# Fitting a nanobody to a Streptomyces DJ-1/PfpI protein

A leucine on a helix, flanked by alanines and a lysine, marks this site on a DJ-1/PfpI domain-containing protein from Streptomyces. The binder is a nanobody that surrounds it with side chains from its framework and all three CDR loops.

Target sequence: MAPHRVAILVLPRVLPIDLGIPTQIFNTRPNTPYELTVCGGAGGSVMTSTGFTVGDTAGLPALAQADTIIVPGYWEYQRPPAPEVAAALKLAFSRGARIASICTGAFALAAAGLLDGRTVTTHWASADELETLYPGSGWTAVSSTSTTIRC

Starting nanobody: QVQLVESGGGLVQAGGSLRLSCAASGRIDDIHVMGWFRQAPGKERDIVAAIFFTFGIPYYADSVKGRFTISRDNAKNTVYLQMNSLKPEDTAVYYCNAIVYDPEEYEAYDSWGQGTQVTVSS

In silico complex, binder last:
Amino acid sequence: MAPHRVAILVLPRVLPIDLGIPTQIFNTRPNTPYELTVCGGAGGSVMTSTGFTVGDTAGLPALAQADTIIVPGYWEYQRPPAPEVAAALKLAFSRGARIASICTGAFALAAAGLLDGRTVTTHWASADELETLYPGSGWTAVSSTSTTIRC
Amino acid sequence: QVQLVESGGGLVQAGGSLRLSCAASGRIDDIHVMGWFRQAPGKERDIVAAIFFTFGIPYYADSVKGRFTISRDNAKNTVYLQMNSLKPEDTAVYYCNAIVYDPEEYEAYDSWGQGTQVTVSS
């Protein structure tokens, strides 16, 4: 059985704690149900908000193929993500991927058009479990197959 | 601001082929992805294939891999879906899709064609 593919989208000046939480939760280990990929959009290295880099990130093909995408908070949120990143998130949503954000990562979901009233309700029921485990993270999740209104 | 016009649907026997076309017009420089979705009677709309304009990389649903090929003609702003080895299960309305990034609103949105019927008889 193929593992559930989880992509962590690290954007410029990603907050290290917001990156750490999902990487710990969805850690790739032998016999786990998850395959974790850290994606930096164009690939390569991404600087964190505290001055170190995340190296060897995957490019957009990994993001586009994921079953779940998580967007950690990042400092550069006032600048929109690259258009191709927003388009990749939109396509993933349209093909049924689950997309979640932490903290300011929600701005990337907004740029992908995922937070309008027609396509998204902010969920706190599914994210309540994650918020309980990691308080103050500010999880937001969206799915194209959900009929539940979430705030 | 982006208009999509599909063509090429029709009736074909199982094992046959069809080629769908989708011509884009309007603010075509804002398009970042084009592709195809399909909706069979009583089913939800599902992705079939997509092509990312920045990288030229195709995506295919598992059900069509090896049988369908998506391609793009940049000069005509047209995307094609070559459908080979068609099965009755491929019967659906096929919709062209474009993912457009609005540079003024900083937001991506879907644009859709009108749909074209593909019917595969056994």

That leucine is the target's L91. Numbering runs sequentially along each chain and follows no antibody scheme. All structures and outcomes here are computed, not measured. Every replacement is in the nanobody, and each mutant is compared with the parent, the best design up to that point.

## CDR3 and the charged rim

Q: Binder E107 in CDR3 rests against target G113, close to the similarly charged D116. What does E107R do?

A: The mutant is predicted to bind more tightly and becomes the parent. R107 keeps the G113 contact and forms a salt bridge with D116, so the gain probably comes from turning repulsion into attraction. Elsewhere, binder T54 meets target E84, and binder H32 leaves target A87.

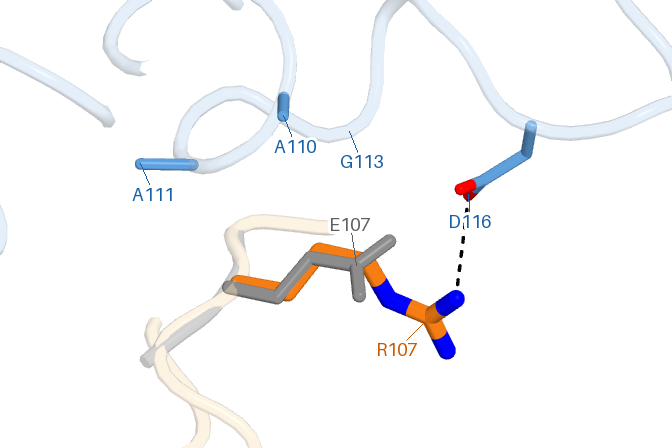
E107R beside target G113 and D116, with the old side chain gray, the new one orange and target residues blue. These views use one predicted model apiece and draw its polar contacts as dashes; the text follows the consensus of the predictions, so the two can differ.

Q: Binder A108 touches target A86, K90 and A112, with a backbone hydrogen bond to A111. Binder D110 forms a salt bridge with K90 and a hydrogen bond with target S94. How do A108L and D110Y fare together?

A: Predicted affinity is far lower, and the parent stays. L108 adds target A87, while Y110 keeps the S94 bond but loses the salt bridge. Crowding or the lost charge could be responsible, and this mutant cannot separate them.

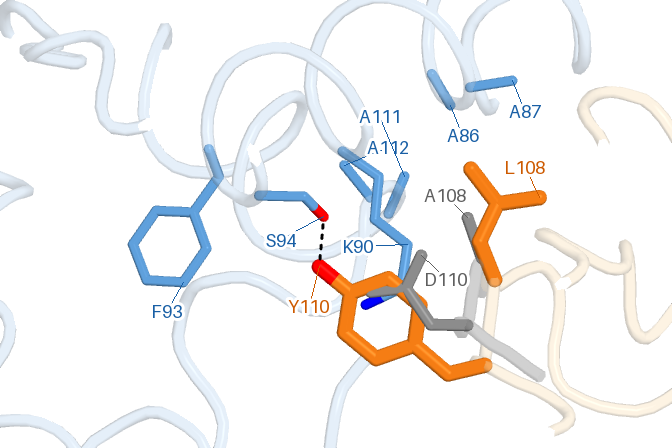
A108L and D110Y with target A86, A87, K90 and S94.

Q: Binder A50 in CDR2 touches target L91, and binder A108 lies against target A86, K90 and A112. What follows from A50P with A108N?

A: Computed binding goes down sharply, so neither is kept. The complex cannot be modelled reliably, leaving the new contacts unknown. Proline may distort its strand, or asparagine may suit a mostly nonpolar spot poorly.

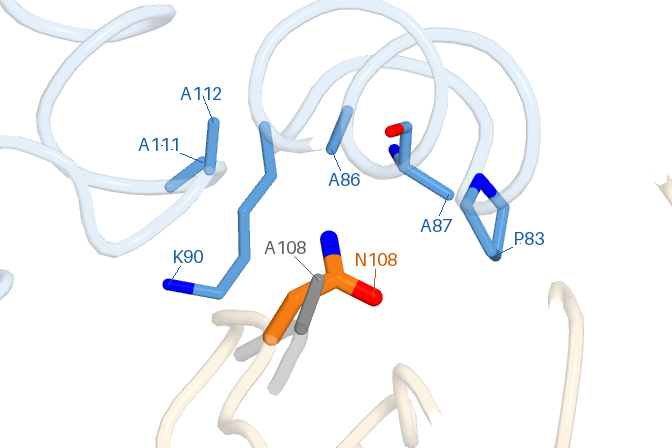
A108N with target A86, K90, A111 and A112.

Q: Binder R107 touches target G113 and pairs with D116. What is the effect of R107D?

A: This mutant is predicted to bind more weakly, and arginine stays. D107 loses those contacts and puts a negative charge near D116 again, which supports the inference that acids are repelled here.

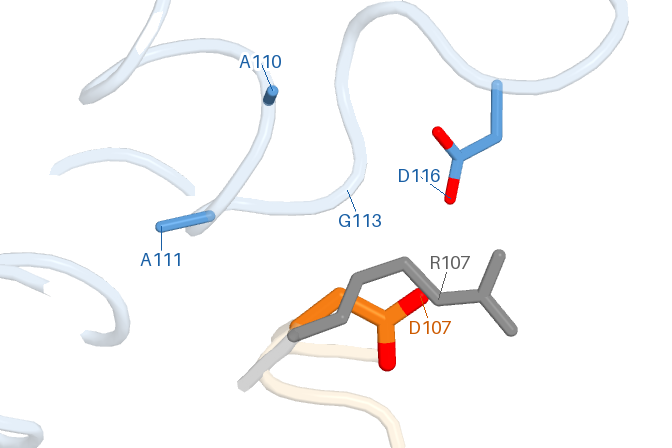
R107D near target G113 and D116.

Q: Binder D110 has a salt bridge to target K90 and a hydrogen bond to S94. Does D110E change anything?

A: Predicted affinity is about the same, and D110 is retained. E110 still touches K90 and bonds to S94, but the salt bridge goes, as does the contact of binder T54 with target E84. The bridge itself may therefore contribute little.

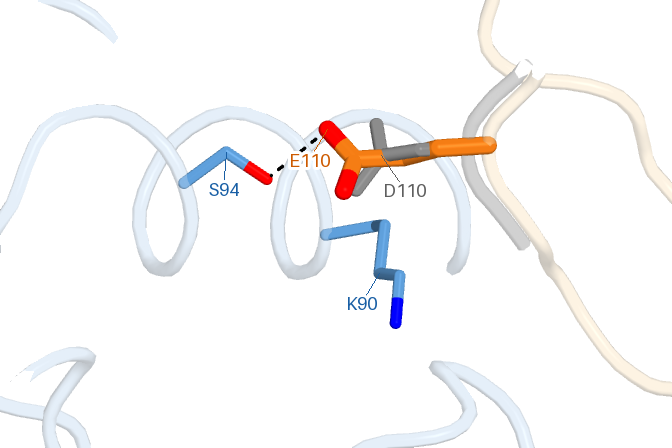
D110E with target K90 and S94.

## CDR2 and CDR3 across the helices

Q: Binder I57 in CDR2 touches target P61, and binder Y106 in CDR3 touches target P80. What happens with I57Y plus Y106L?

A: Computed binding goes up, and both replacements enter the parent. Y57 keeps P61, reaches target A64 and hydrogen-bonds to Q65, while L106 stays on P80. Binder Y59 also gains target R95. Tyrosine's reach and hydroxyl are a plausible cause, though neither replacement is tested alone.

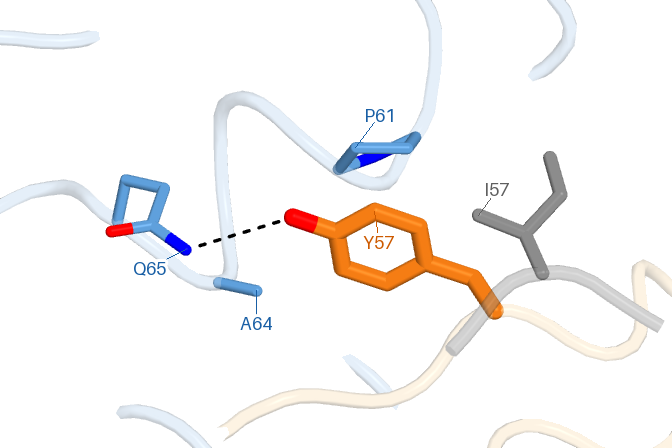
I57Y with target P61, A64 and Q65.

Q: Binder A108 now touches target A86 and A112, its backbone bonded to A111. How does A108L do by itself?

A: It is computed to be unfavorable, so alanine remains. L108 keeps the backbone bond and adds target A87 and K90, but binder Y101 loses A86. The larger side chain seems to make its contacts at a neighbor's expense.

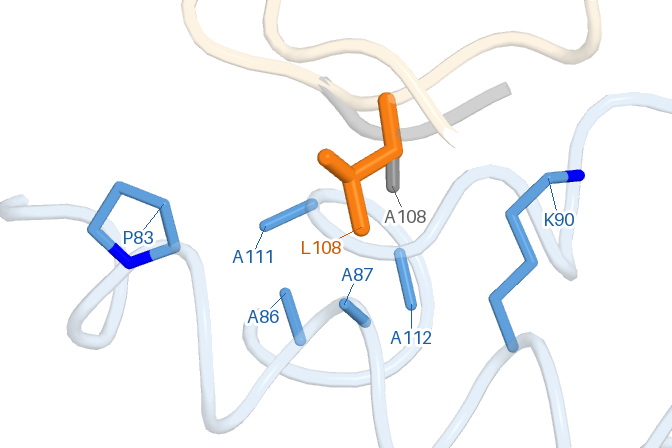
A108L among target A86, A87, K90 and A112.

Q: Binder L106 leans on target P80. What comes of L106E?

A: Computed binding holds about level, and the parent keeps leucine. E106 also touches P80, suggesting that this edge position accepts quite different side chains.

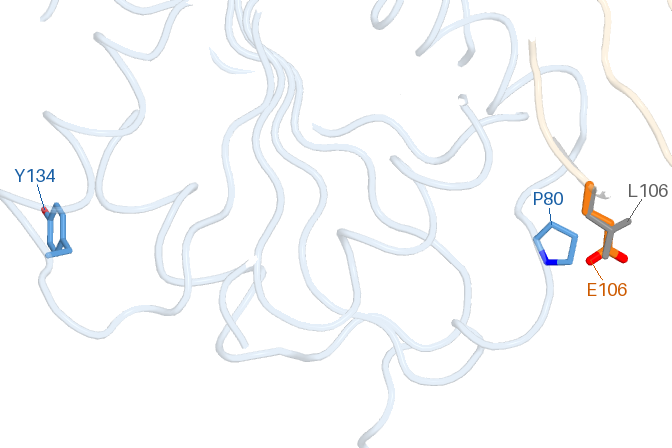
L106E with target P80 and Y134.

Q: Binder Y109 in CDR3 only grazes target K90. How does Y109Q compare?

A: There is no clear change in predicted affinity, so Y109 stays. Glutamine likewise just brushes K90, while binder A108 regains contact with it. Position 109 probably lies too far out to matter much.

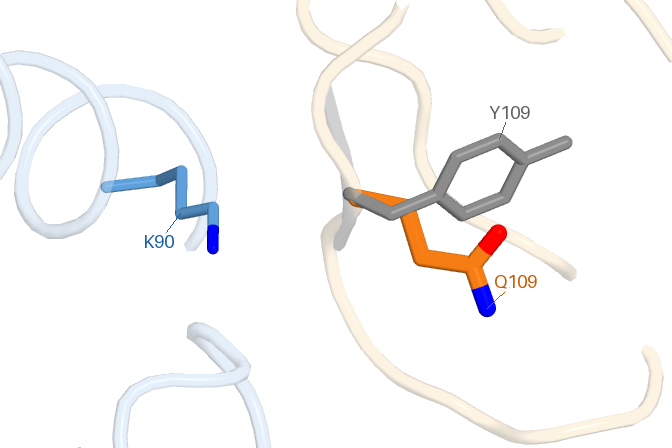
Y109Q near target K90.

Q: Binder A50 sits against the target's central L91. What does A50Y bring?

A: The mutant is predicted to bind more weakly and is set aside. Y50 touches L91, but binder V33 and I47 both lose it, and binder Y57 loses its bond to target Q65. Despite new contacts elsewhere with target K90 and R95, the ring likely wedges the cluster apart.

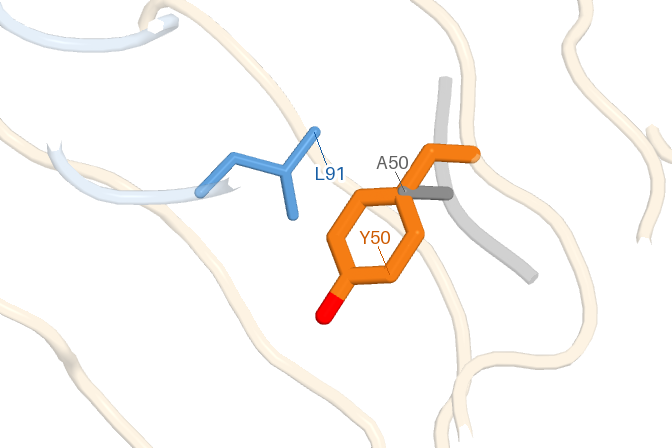
A50Y against target L91.

Q: Binder Y57 touches target P61 and A64 and bonds to Q65, while binder Y109 skims target K90. What results from Y57V with Y109E?

A: Predicted affinity is lower, and both tyrosines stay. V57 reaches only P61, binder F52 loses A64, and E109 hardly meets K90. Since glutamine is tolerated at 109, shortening residue 57 is the likelier cause, though a cost from glutamate is not excluded.

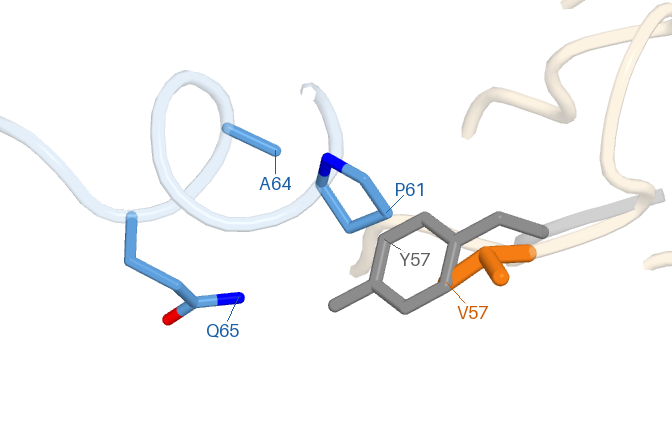
Y57V with target P61, A64 and Q65.

## The central helix and its flanks

Q: Binder I99 in CDR3 nestles against target A87, K90 and L91. What is the outcome of I99L?

A: Computed binding goes down steeply, and isoleucine is kept. L99 touches the same residues, so the contacts do not explain the loss. Isoleucine's branch near the backbone may fit the helix or support the loop in a way that leucine cannot.

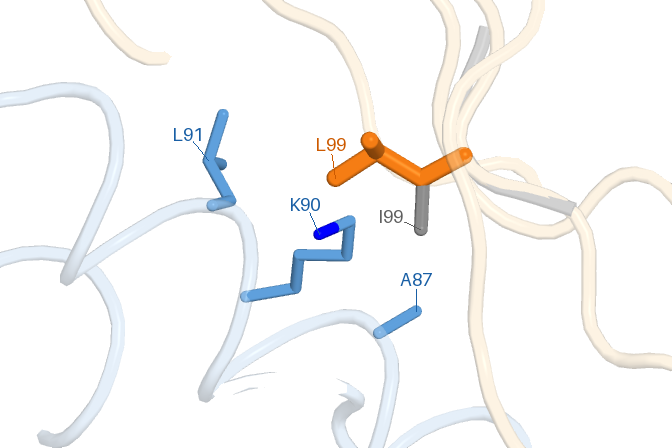
I99L against target A87, K90 and L91.

Q: Binder Y59 in CDR2 lies along target A64, Q65 and R95. How does Y59R fare?

A: The replacement is computed to be unfavorable and is dropped. R59 touches A64 and hydrogen-bonds to its backbone but gives up Q65 and R95, and binder I47 loses target L91. The new bond apparently cannot repay the lost packing, and a positive charge near R95 may add to the cost.

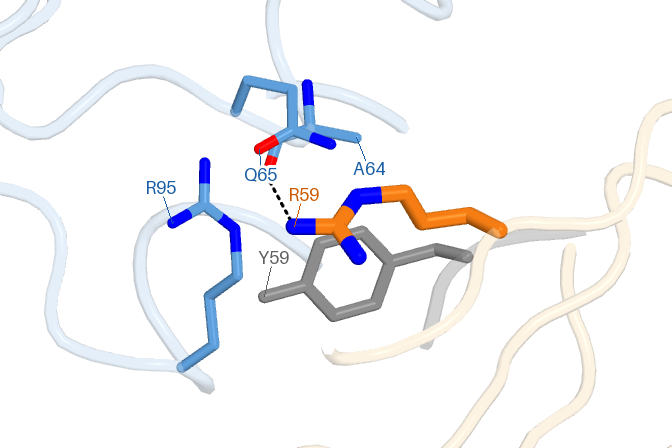
Y59R with target A64, Q65 and R95.

Q: Binder Y101 in CDR3 touches target P83 and A86. What does Y101W do?

A: Predicted affinity is higher, making this mutant the parent. W101 keeps both contacts and extends to target P80 and A111. Its broader ring probably covers more of this nonpolar patch of prolines and alanines.

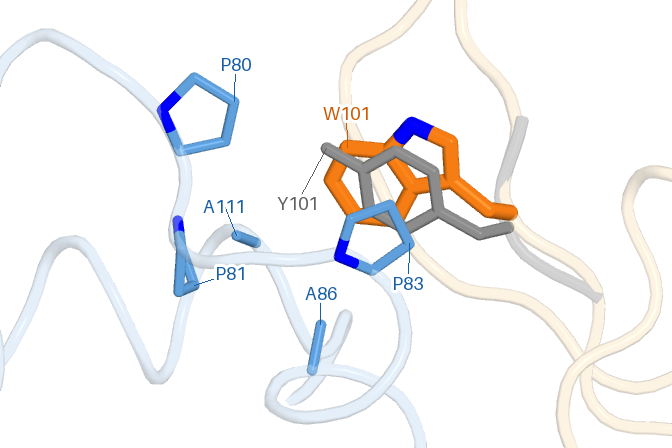
Y101W with target P80, P83, A86 and A111.

Q: Binder H32 in CDR1 touches target P83, and binder F55 in CDR2 covers target L60 and P61. What happens with H32Y and F55S?

A: Computed binding is essentially unchanged, and neither is carried forward. Y32 adds target E84, whereas S55 makes no lasting contact. Binder Y59 gains target A64 and Q65 as binder Y57 eases off Q65. A gain and a loss may cancel, or both replacements may matter little.

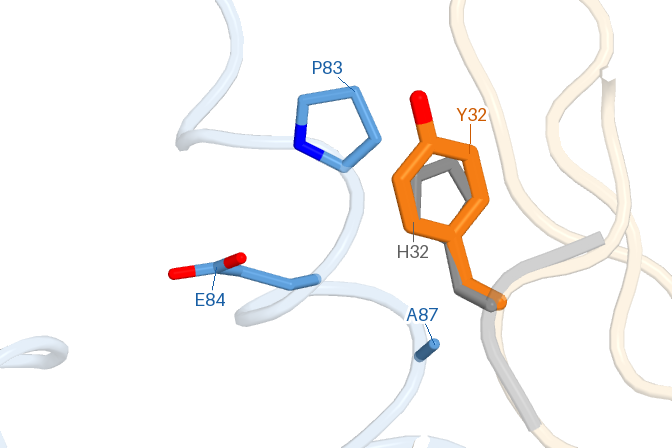
H32Y with target P83, E84 and A87.

Q: Binder V33 in CDR1 touches target L91, and in this parent binder R107 only brushes target A110, A111 and D116. How do V33F and R107K fare together?

A: The mutant is predicted to bind far more weakly, so the parent stands. K107 touches target G113 and forms a salt bridge with D116. F33 still meets L91, but binder A50 loses it, and binder Y57 loses target A64 and the Q65 bond. Crowding by phenylalanine is the likelier cause, echoing A50Y, although it is not isolated.

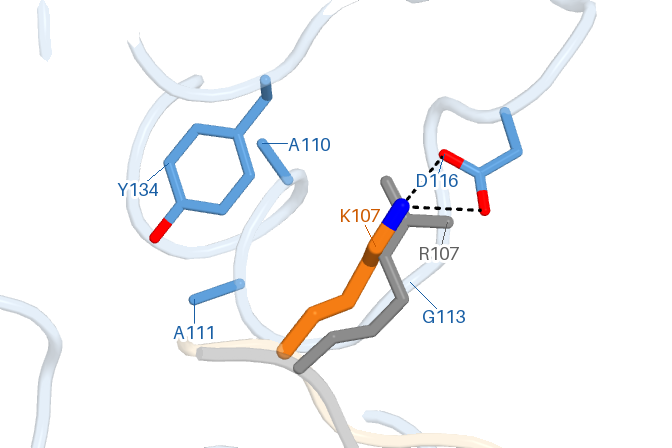
R107K near target G113 and D116.

## The whole interface

The best design carries E107R, I57Y, Y106L and Y101W. It is predicted to bind far more tightly than the starting nanobody, and its interface is modelled with confidence.

Final nanobody: QVQLVESGGGLVQAGGSLRLSCAASGRIDDIHVMGWFRQAPGKERDIVAAIFFTFGYPYYADSVKGRFTISRDNAKNTVYLQMNSLKPEDTAVYYCNAIVWDPEELRAYDSWGQGTQVTVSS

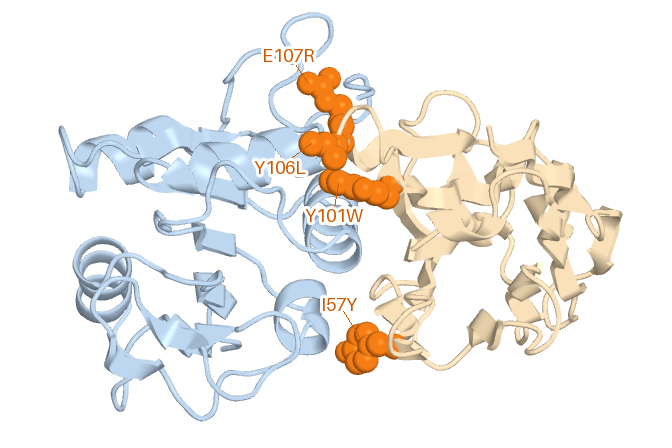
The final complex, with the target pale blue, the binder pale orange and side chains that differ from the start as orange spheres.

The predictions favor a snug nonpolar cluster around target L91, built from binder V33, I47, A50, F52 and I99. Position 99 prefers isoleucine even to leucine. Alanine suits both 50 and 108, where the backbone bonds to target A111.

Large aromatic side chains are favored on the flanks: tryptophan at binder 101 over target P80 and P83, tyrosine at 59 beside target R95, and probably tyrosine at 57 reaching target Q65. Arginine is preferred to an acid at binder 107. Its salt bridge does not persist in the final model, so removing repulsion from target D116 may be what counts. Binder positions 106, 109 and 110 allow some variation.

The changes to avoid are acids at binder 107, arginine at 59, leucine at 99, and added bulk at 50, 108 and probably 33, where a larger side chain can touch the target while displacing its neighbors.